Student: How does a nanobody grip a site that mixes positively charged arginines with small hydrophobic side chains and exposed backbone? The target is a type II toxin-antitoxin system HicA family toxin from Bradyrhizobium.

Target sequence: MRKLVREVVTFVRNAGGSDVWVSQGGKHTRINFTDPSGRKSHLLIHRGETVTTRYAAMIRSQLRRKIAP

Starting nanobody: QVQLQESGGGLVQPGGSLRLSCAASGFTFSTADMSWVRQAPGEGREWVSDISYEDGVMFYADSVKGRFTIARDNVKNTLYLLMDSLKSDDTAVYYCARTAEGSDQIENPEYDHWGQGTQVTVSS

Predicted complex (target, then binder):
């Protein structure tokens, strides 16, 4: 789980996100960040998810939609 | 030998603030993942927050997010927990703990060392 979170944090930071922190709920791990425009945003990862190429690609696509100008 | 010593607990009114400290020695603090764990009277231990050494990411349980802030000082070998907007539900003994190598779980990872704890009491 932490390896997947580390990869997602890297994607967020490389995309210009800042102030990254994680909160853990019952169903989801929530990755909170500030986008390049200064707006607060987040990504959700299903609890217990592992690193896969498909899951990483899905997260990158979701991130691009959240930070699109 | 690994030593973790917590301090900064006390009695505080609801809505108040405290800062907990954990002095660490006997290991390379700068490359350790460190956690705060609390135990309320009659309850099991509850993971509160941790901080990853590798990327500096801070993790919080939903019960404390937005109110508590974890920080580390690798020069002073000290872990901190800044607690704001304290509630009676936060009453517990707060432990500093080092995460065992190879633990990948966010909640309830394996810990290989514990401090003795510091009492935080929030009462109206």
């Amino acid at each position: 789980m932490r390896k997947l979170v580390r990869e997602v944090v890297t994607f967020v930071r490389n995309a210009g996100g800042s102030d990254v922190w994680v909160s853990q709920g019952g169903k989801h791990t929530r990755i909170n960040f500030t986008d390049p425009s200064g707006r607060k945003s987040h990504l959700l990862i299903h609890r217990g998810e592992t690193v896969t190429t498909r899951y990483a690609a899905m997260i990158r696509s979701q991130l691009r939609r959240k930070i699109a100008p | 030998q690994v030593q973790l010593q917590e301090s900064g607990g006390g009695l505080v009114q609801p809505g108040g603030s405290l800062r907990l400290s954990c002095a660490a020695s006997g290991f390379t603090f700068s490359t350790a993942d460190m956690s705060w764990v609390r135990q309320a009277p009659g309850e099991g231990r509850e993971w509160v927050s941790d901080i990853s050494y590798e990327d500096g990411v801070m993790f919080y349980a939903d019960s404390v997010k937005g109110r508590f802030t974890i920080a580390r000082d690798n020069v002073k070998n000290t872990l901190y927990l800044l607690m704001d907007s304290l509630k009676s539900d936060d009453t517990a003994v707060y432990y500093c703990a080092r995460t065992a190598e190879g633990s990948d779980q966010i909640e309830n990872p394996e810990y290989d060392h514990w401090g003795q704890g510091t009492q935080v009491t929030v009462s109206s």

Tutor: It has to accommodate all of them. The binder's D50, E54 and E107 form salt bridges with the target's R2, R6 and R47, respectively. Binder M58, Y60 and D62 make backbone hydrogen bonds along the target strand carrying V22 and Q24. These structures and all effects on binding are computed, with nothing measured in an experiment. Numbering runs sequentially along each chain, not by an antibody scheme, and each variant is compared with the parent, the best design so far.

Student: What does T99R do in the binder's CDR3?

Tutor: Predicted affinity rises sharply, and this becomes the parent. T99 has no steady target contact, whereas the arginine lies against target R2 despite their like charges. That target residue also gains a salt bridge with binder D33 and packing from F59, while losing hydrogen bonds to the binder backbone at Q105 and I106. The binder's nearby acids plausibly offset the repulsion.

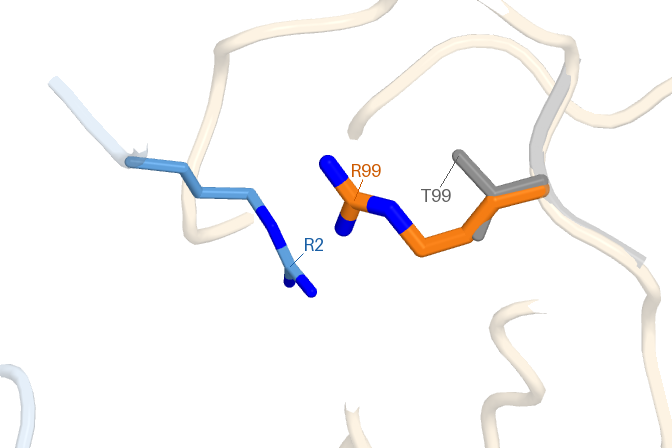
T99R beside target R2, with the old side chain gray, the new one orange and the target blue. Here and below, any dashes link polar atoms that lie close in one sampled model; the discussion ignores those that don't recur across predictions.

Student: And D55L, in CDR2?

Tutor: Predicted binding is greatly reduced. The parent's D55 hydrogen bonds through its backbone to target R13, and the variant has no reliable placement on the target. Leucine has the same backbone, so that contact does not explain the loss.

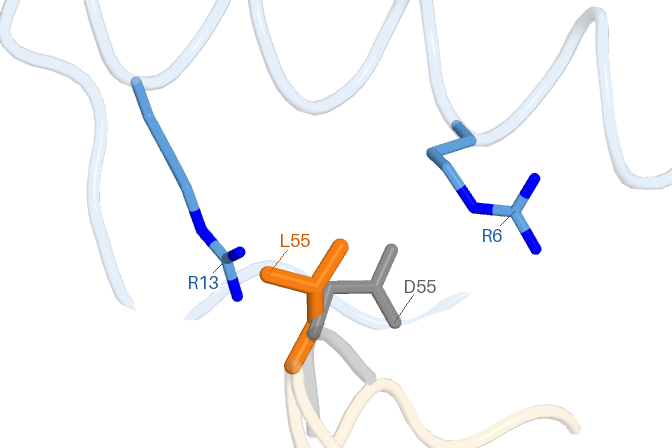
D55L laid onto the parent's pose, with target R6 and R13.

Student: What about histidine at 99, R99H?

Tutor: Predicted affinity falls steeply. Where R99 rests against target R2, histidine gives no dependable complex to inspect. Its shorter side chain may be unable to reproduce that packing.

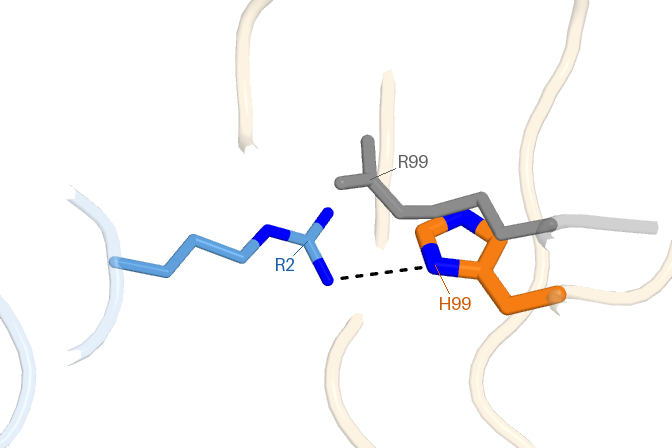
R99H shown with target R2.

Student: How does F59T fare in CDR2?

Tutor: It reduces predicted binding severely. The parent's ring covers target R2, V5 and V22, spanning helix and strand. The variant's position is uncertain, but small, polar threonine probably leaves much of that patch uncovered.

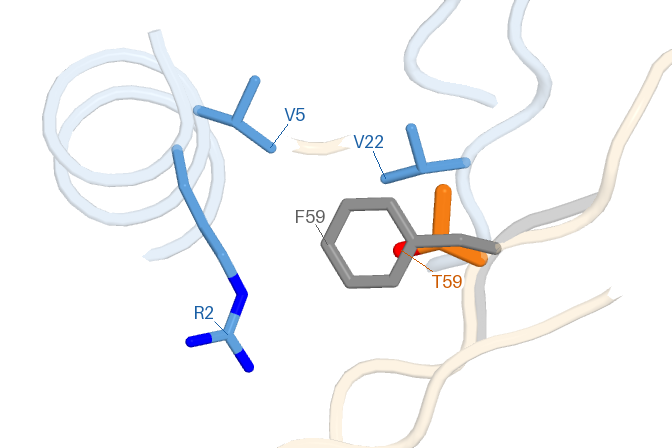
F59T with target R2, V5 and V22.

Student: What happens with S52K, in the same loop?

Tutor: There is a large fall in predicted affinity. S52 only grazes target R2, and with lysine no clear binding mode emerges. A long, positive side chain might crowd or repel that arginine.

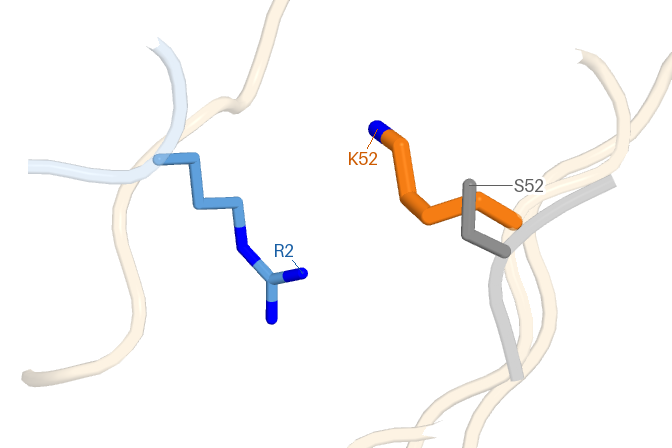
S52K alongside target R2.

Student: And serine at 99, R99S?

Tutor: Predicted binding is much reduced. The variant cannot be placed with any certainty, and serine presumably lacks the reach that lets R99 lie against target R2.

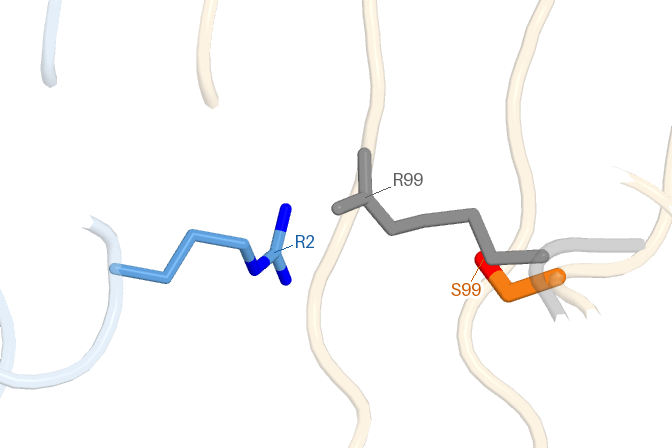
R99S overlaid on the parent's pose, with target R2.

Student: Further along CDR3, what does I106R do?

Tutor: Predicted affinity falls a long way. I106 nestles against target M1, Q24 and T29, while the variant finds no convincing fit. Arginine is longer and charged, which may suit neither the space nor this basic surface.

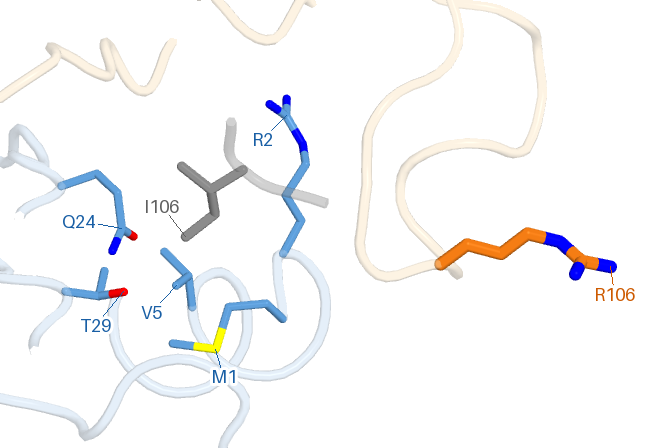
I106R laid onto the parent's pose, with target M1, R2, V5, Q24 and T29.

Student: How about I106T?

Tutor: Here too, predicted binding is strongly reduced, and the arrangement of the complex is unclear. Threonine keeps isoleucine's branching but is smaller and carries a hydroxyl, suggesting that contact with target M1, Q24 and T29 depends on nonpolar bulk.

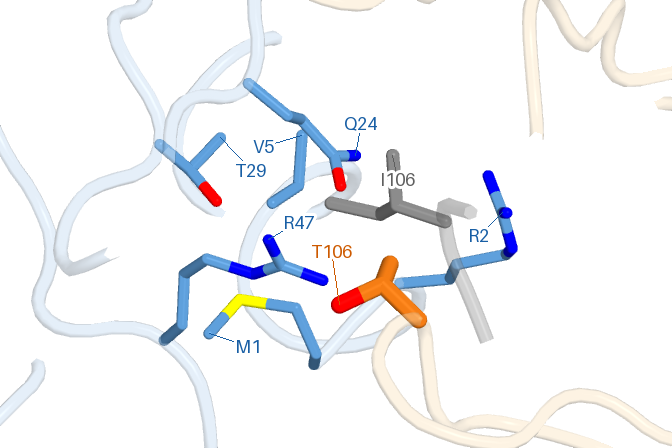
I106T with target M1, R2, V5, Q24, T29 and R47.

Student: What comes of S52F?

Tutor: Predicted affinity falls heavily. In place of serine's light touch on target R2, phenylalanine meets the target's A57 and M58, with the nanobody docked differently. Taken with S52K, this suggests that the original arrangement has little room at 52.

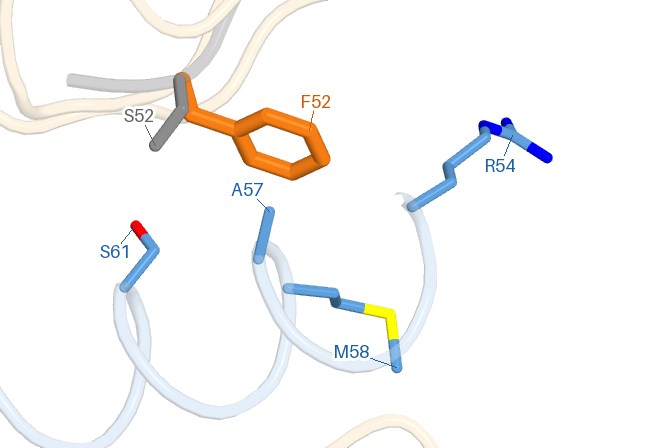
S52F with the parent laid onto the new pose, showing target R54, A57, M58 and S61.

Student: And S103T, in CDR3?

Tutor: Predicted binding is essentially unchanged, so the parent keeps S103. Serine and threonine both merely brush target R2, and the added methyl group seems to have little to act on.

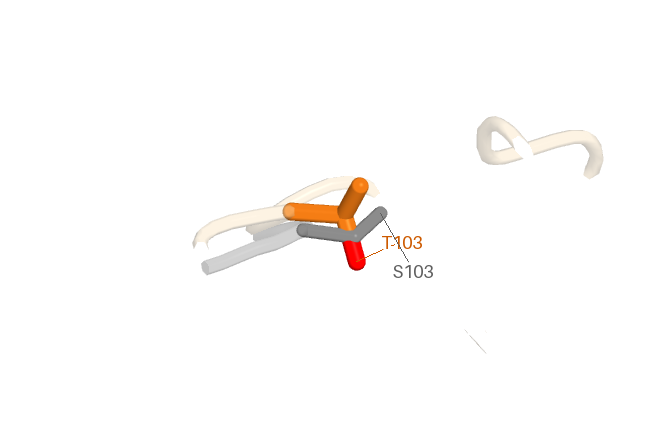
S103T, with no target residue near enough to draw.

Student: What about E54D+F59L, together in CDR2?

Tutor: The pair greatly reduces predicted binding and leaves no trustworthy structure. Shortening E54 could strain its salt bridge with target R6, and leucine could cover target R2, V5 and V22 less well than a ring. Either or both may be responsible.

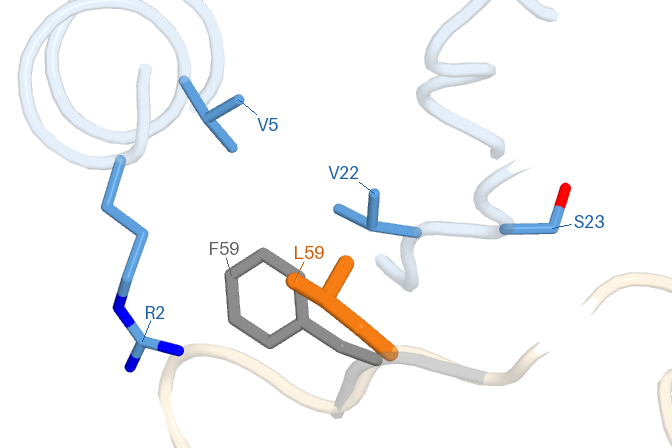
F59L from this variant, laid onto the parent's pose with target R2, V5, V22 and S23.

Student: How does R99G compare?

Tutor: Predicted affinity falls far below the parent's, with no settled docking. Glycine has no side chain to lay against target R2 and may also loosen CDR3. Arginine thus outranks threonine, histidine, serine and glycine here, consistent with a need for reach.

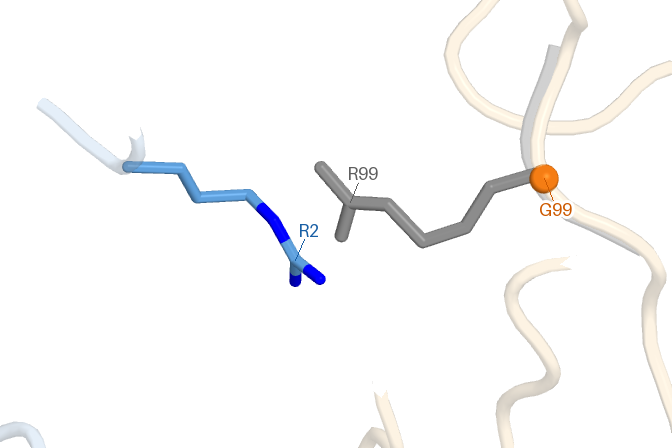
R99G superimposed on the parent's pose, with target R2.

Student: What is the effect of M58Y+F59W in CDR2?

Tutor: Predicted binding is sharply reduced. In the parent, binder M58 pairs its backbone with target V22, while F59 contacts target R2, V5 and V22. The variant's geometry is unresolved. Bulkier rings might disturb the strand pairing, but the substitutions cannot be judged separately.

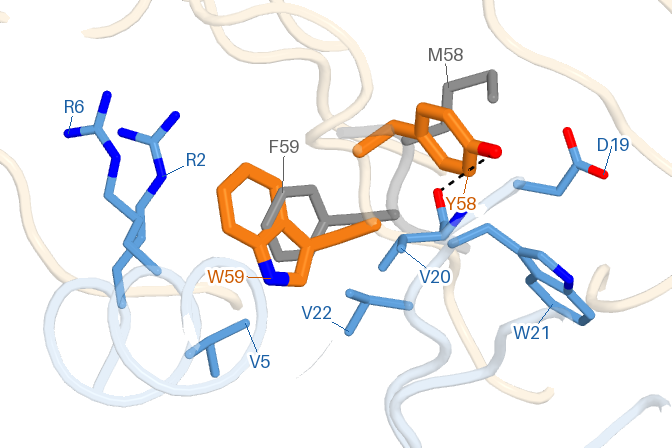
M58Y+F59W with target R2, V5, R6, D19, V20, W21 and V22.

Student: And glutamine at 106, I106Q?

Tutor: A steep fall in predicted affinity follows, with no credible placement. Glutamine is uncharged but polar and flexible. Like arginine and threonine, it seems a poor stand-in for isoleucine's compact hydrocarbon against target M1, Q24 and T29.

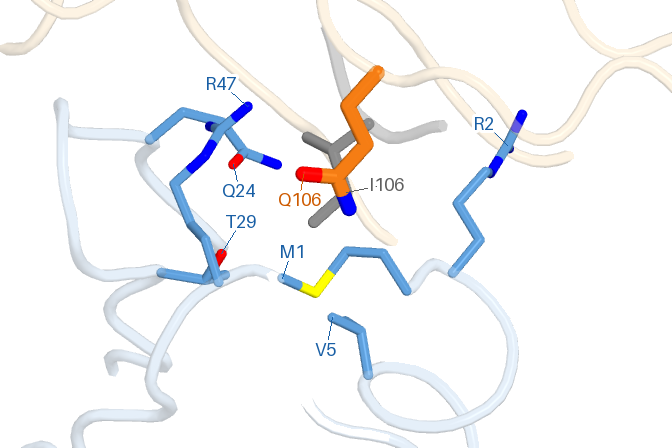
I106Q with target M1, R2, V5, Q24, T29 and R47.

Student: What does E107D do in CDR3?

Tutor: Predicted binding is improved, and D107 joins R99 in the parent. Like glutamate, aspartate touches target Q24 and forms a salt bridge with target R47. The contacts alone do not explain the gain, though a shorter side chain may give up less freedom on binding.

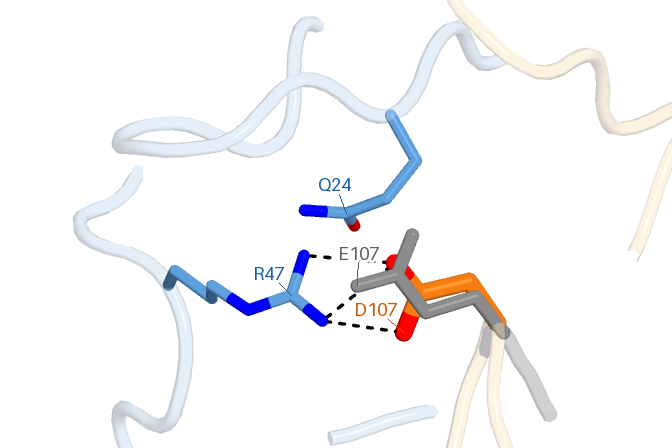
E107D with target Q24 and R47.

Student: And D104W, in that loop?

Tutor: Predicted affinity falls drastically. D104 sits against target M1 and R2 and hydrogen bonds to the backbone of target M1, R2 and K3. A small carboxylate suits the exposed amides at the start of a helix. Tryptophan cannot accept those bonds, which may be why its complex is ill defined.

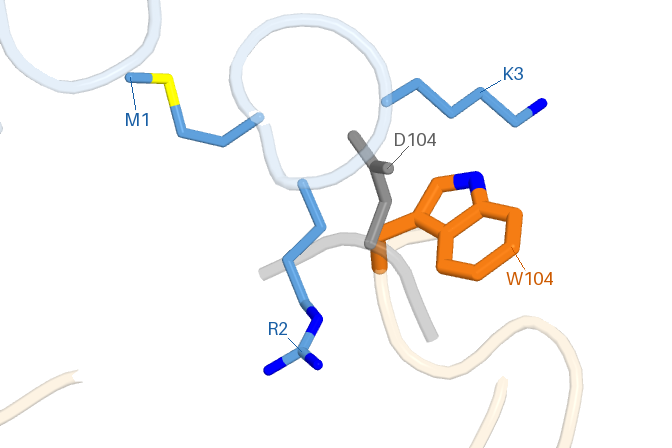
D104W laid onto the parent's pose, with target M1, R2 and K3.

Student: Back in CDR2, how does F59V fare?

Tutor: Predicted binding is reduced, plainly but not drastically. Valine keeps the contact with target V22 but loses those with target R2 and V5, apparently being too short to span the patch. Elsewhere, binder V57 gains contact with target V22, and binder D62 stops packing against target Q24.

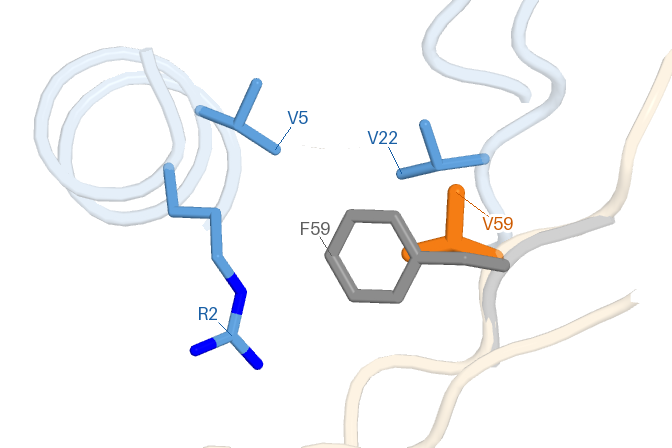
F59V with target R2, V5 and V22.

Student: What about D55Y+F59Y?

Tutor: Predicted affinity rises, and both substitutions are carried forward. In place of D55's backbone bond to target R13, Y55 lies against target V9 and R13 and hydrogen bonds to target T10. Binder V57 loses its contact with V9. Y59 covers target R2, V5 and V22 as phenylalanine does. The new helix contacts are a plausible cause, but neither tyrosine appears alone, so the credit belongs to the pair.

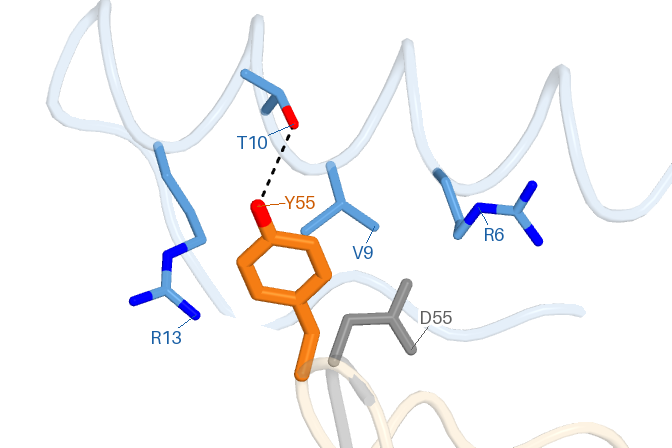
D55Y with target R6, V9, T10 and R13.

Student: Which design ranks best overall?

Tutor: It is D55Y+F59Y+T99R+E107D, with predicted binding greatly improved over the start and a well-defined modelled interface.

Its sequence is: QVQLQESGGGLVQPGGSLRLSCAASGFTFSTADMSWVRQAPGEGREWVSDISYEYGVMYYADSVKGRFTIARDNVKNTLYLLMDSLKSDDTAVYYCARRAEGSDQIDNPEYDHWGQGTQVTVSS

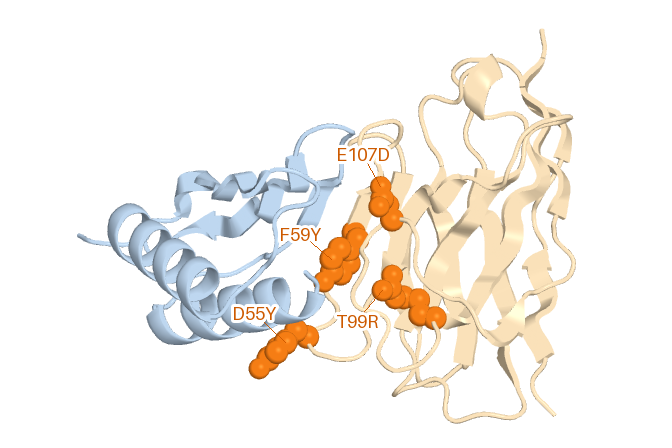
The whole final complex, with the target pale blue, the binder pale orange and side chains that differ from the start as orange spheres.

Student: So what does this target want from a binder?

Tutor: The predictions favor surrounding target R2 with both charge and packing: acids at binder 33 and 50, a long arginine at 99, and aspartate at 104 to meet the backbone where the helix begins. The best design also pairs E54 with target R6 and D107 with target R47, aspartate being preferred to glutamate at 107.

They favor a phenylalanine or tyrosine ring at binder 59, bridging helix and strand, and hydrophobic isoleucine at 106. Tyrosine at 55 suits the target helix, at least alongside Y59. Binder M58, Y60 and D62 hold the target strand through backbone bonds, with framework W47 against target Q24.

They disfavor large side chains at binder 52, leucine at 55, small residues at 59, shorter ones at 99, tryptophan at 104, and polar or charged ones at 106. Even on this basic surface, the predictions reward close fit as well as opposite charge.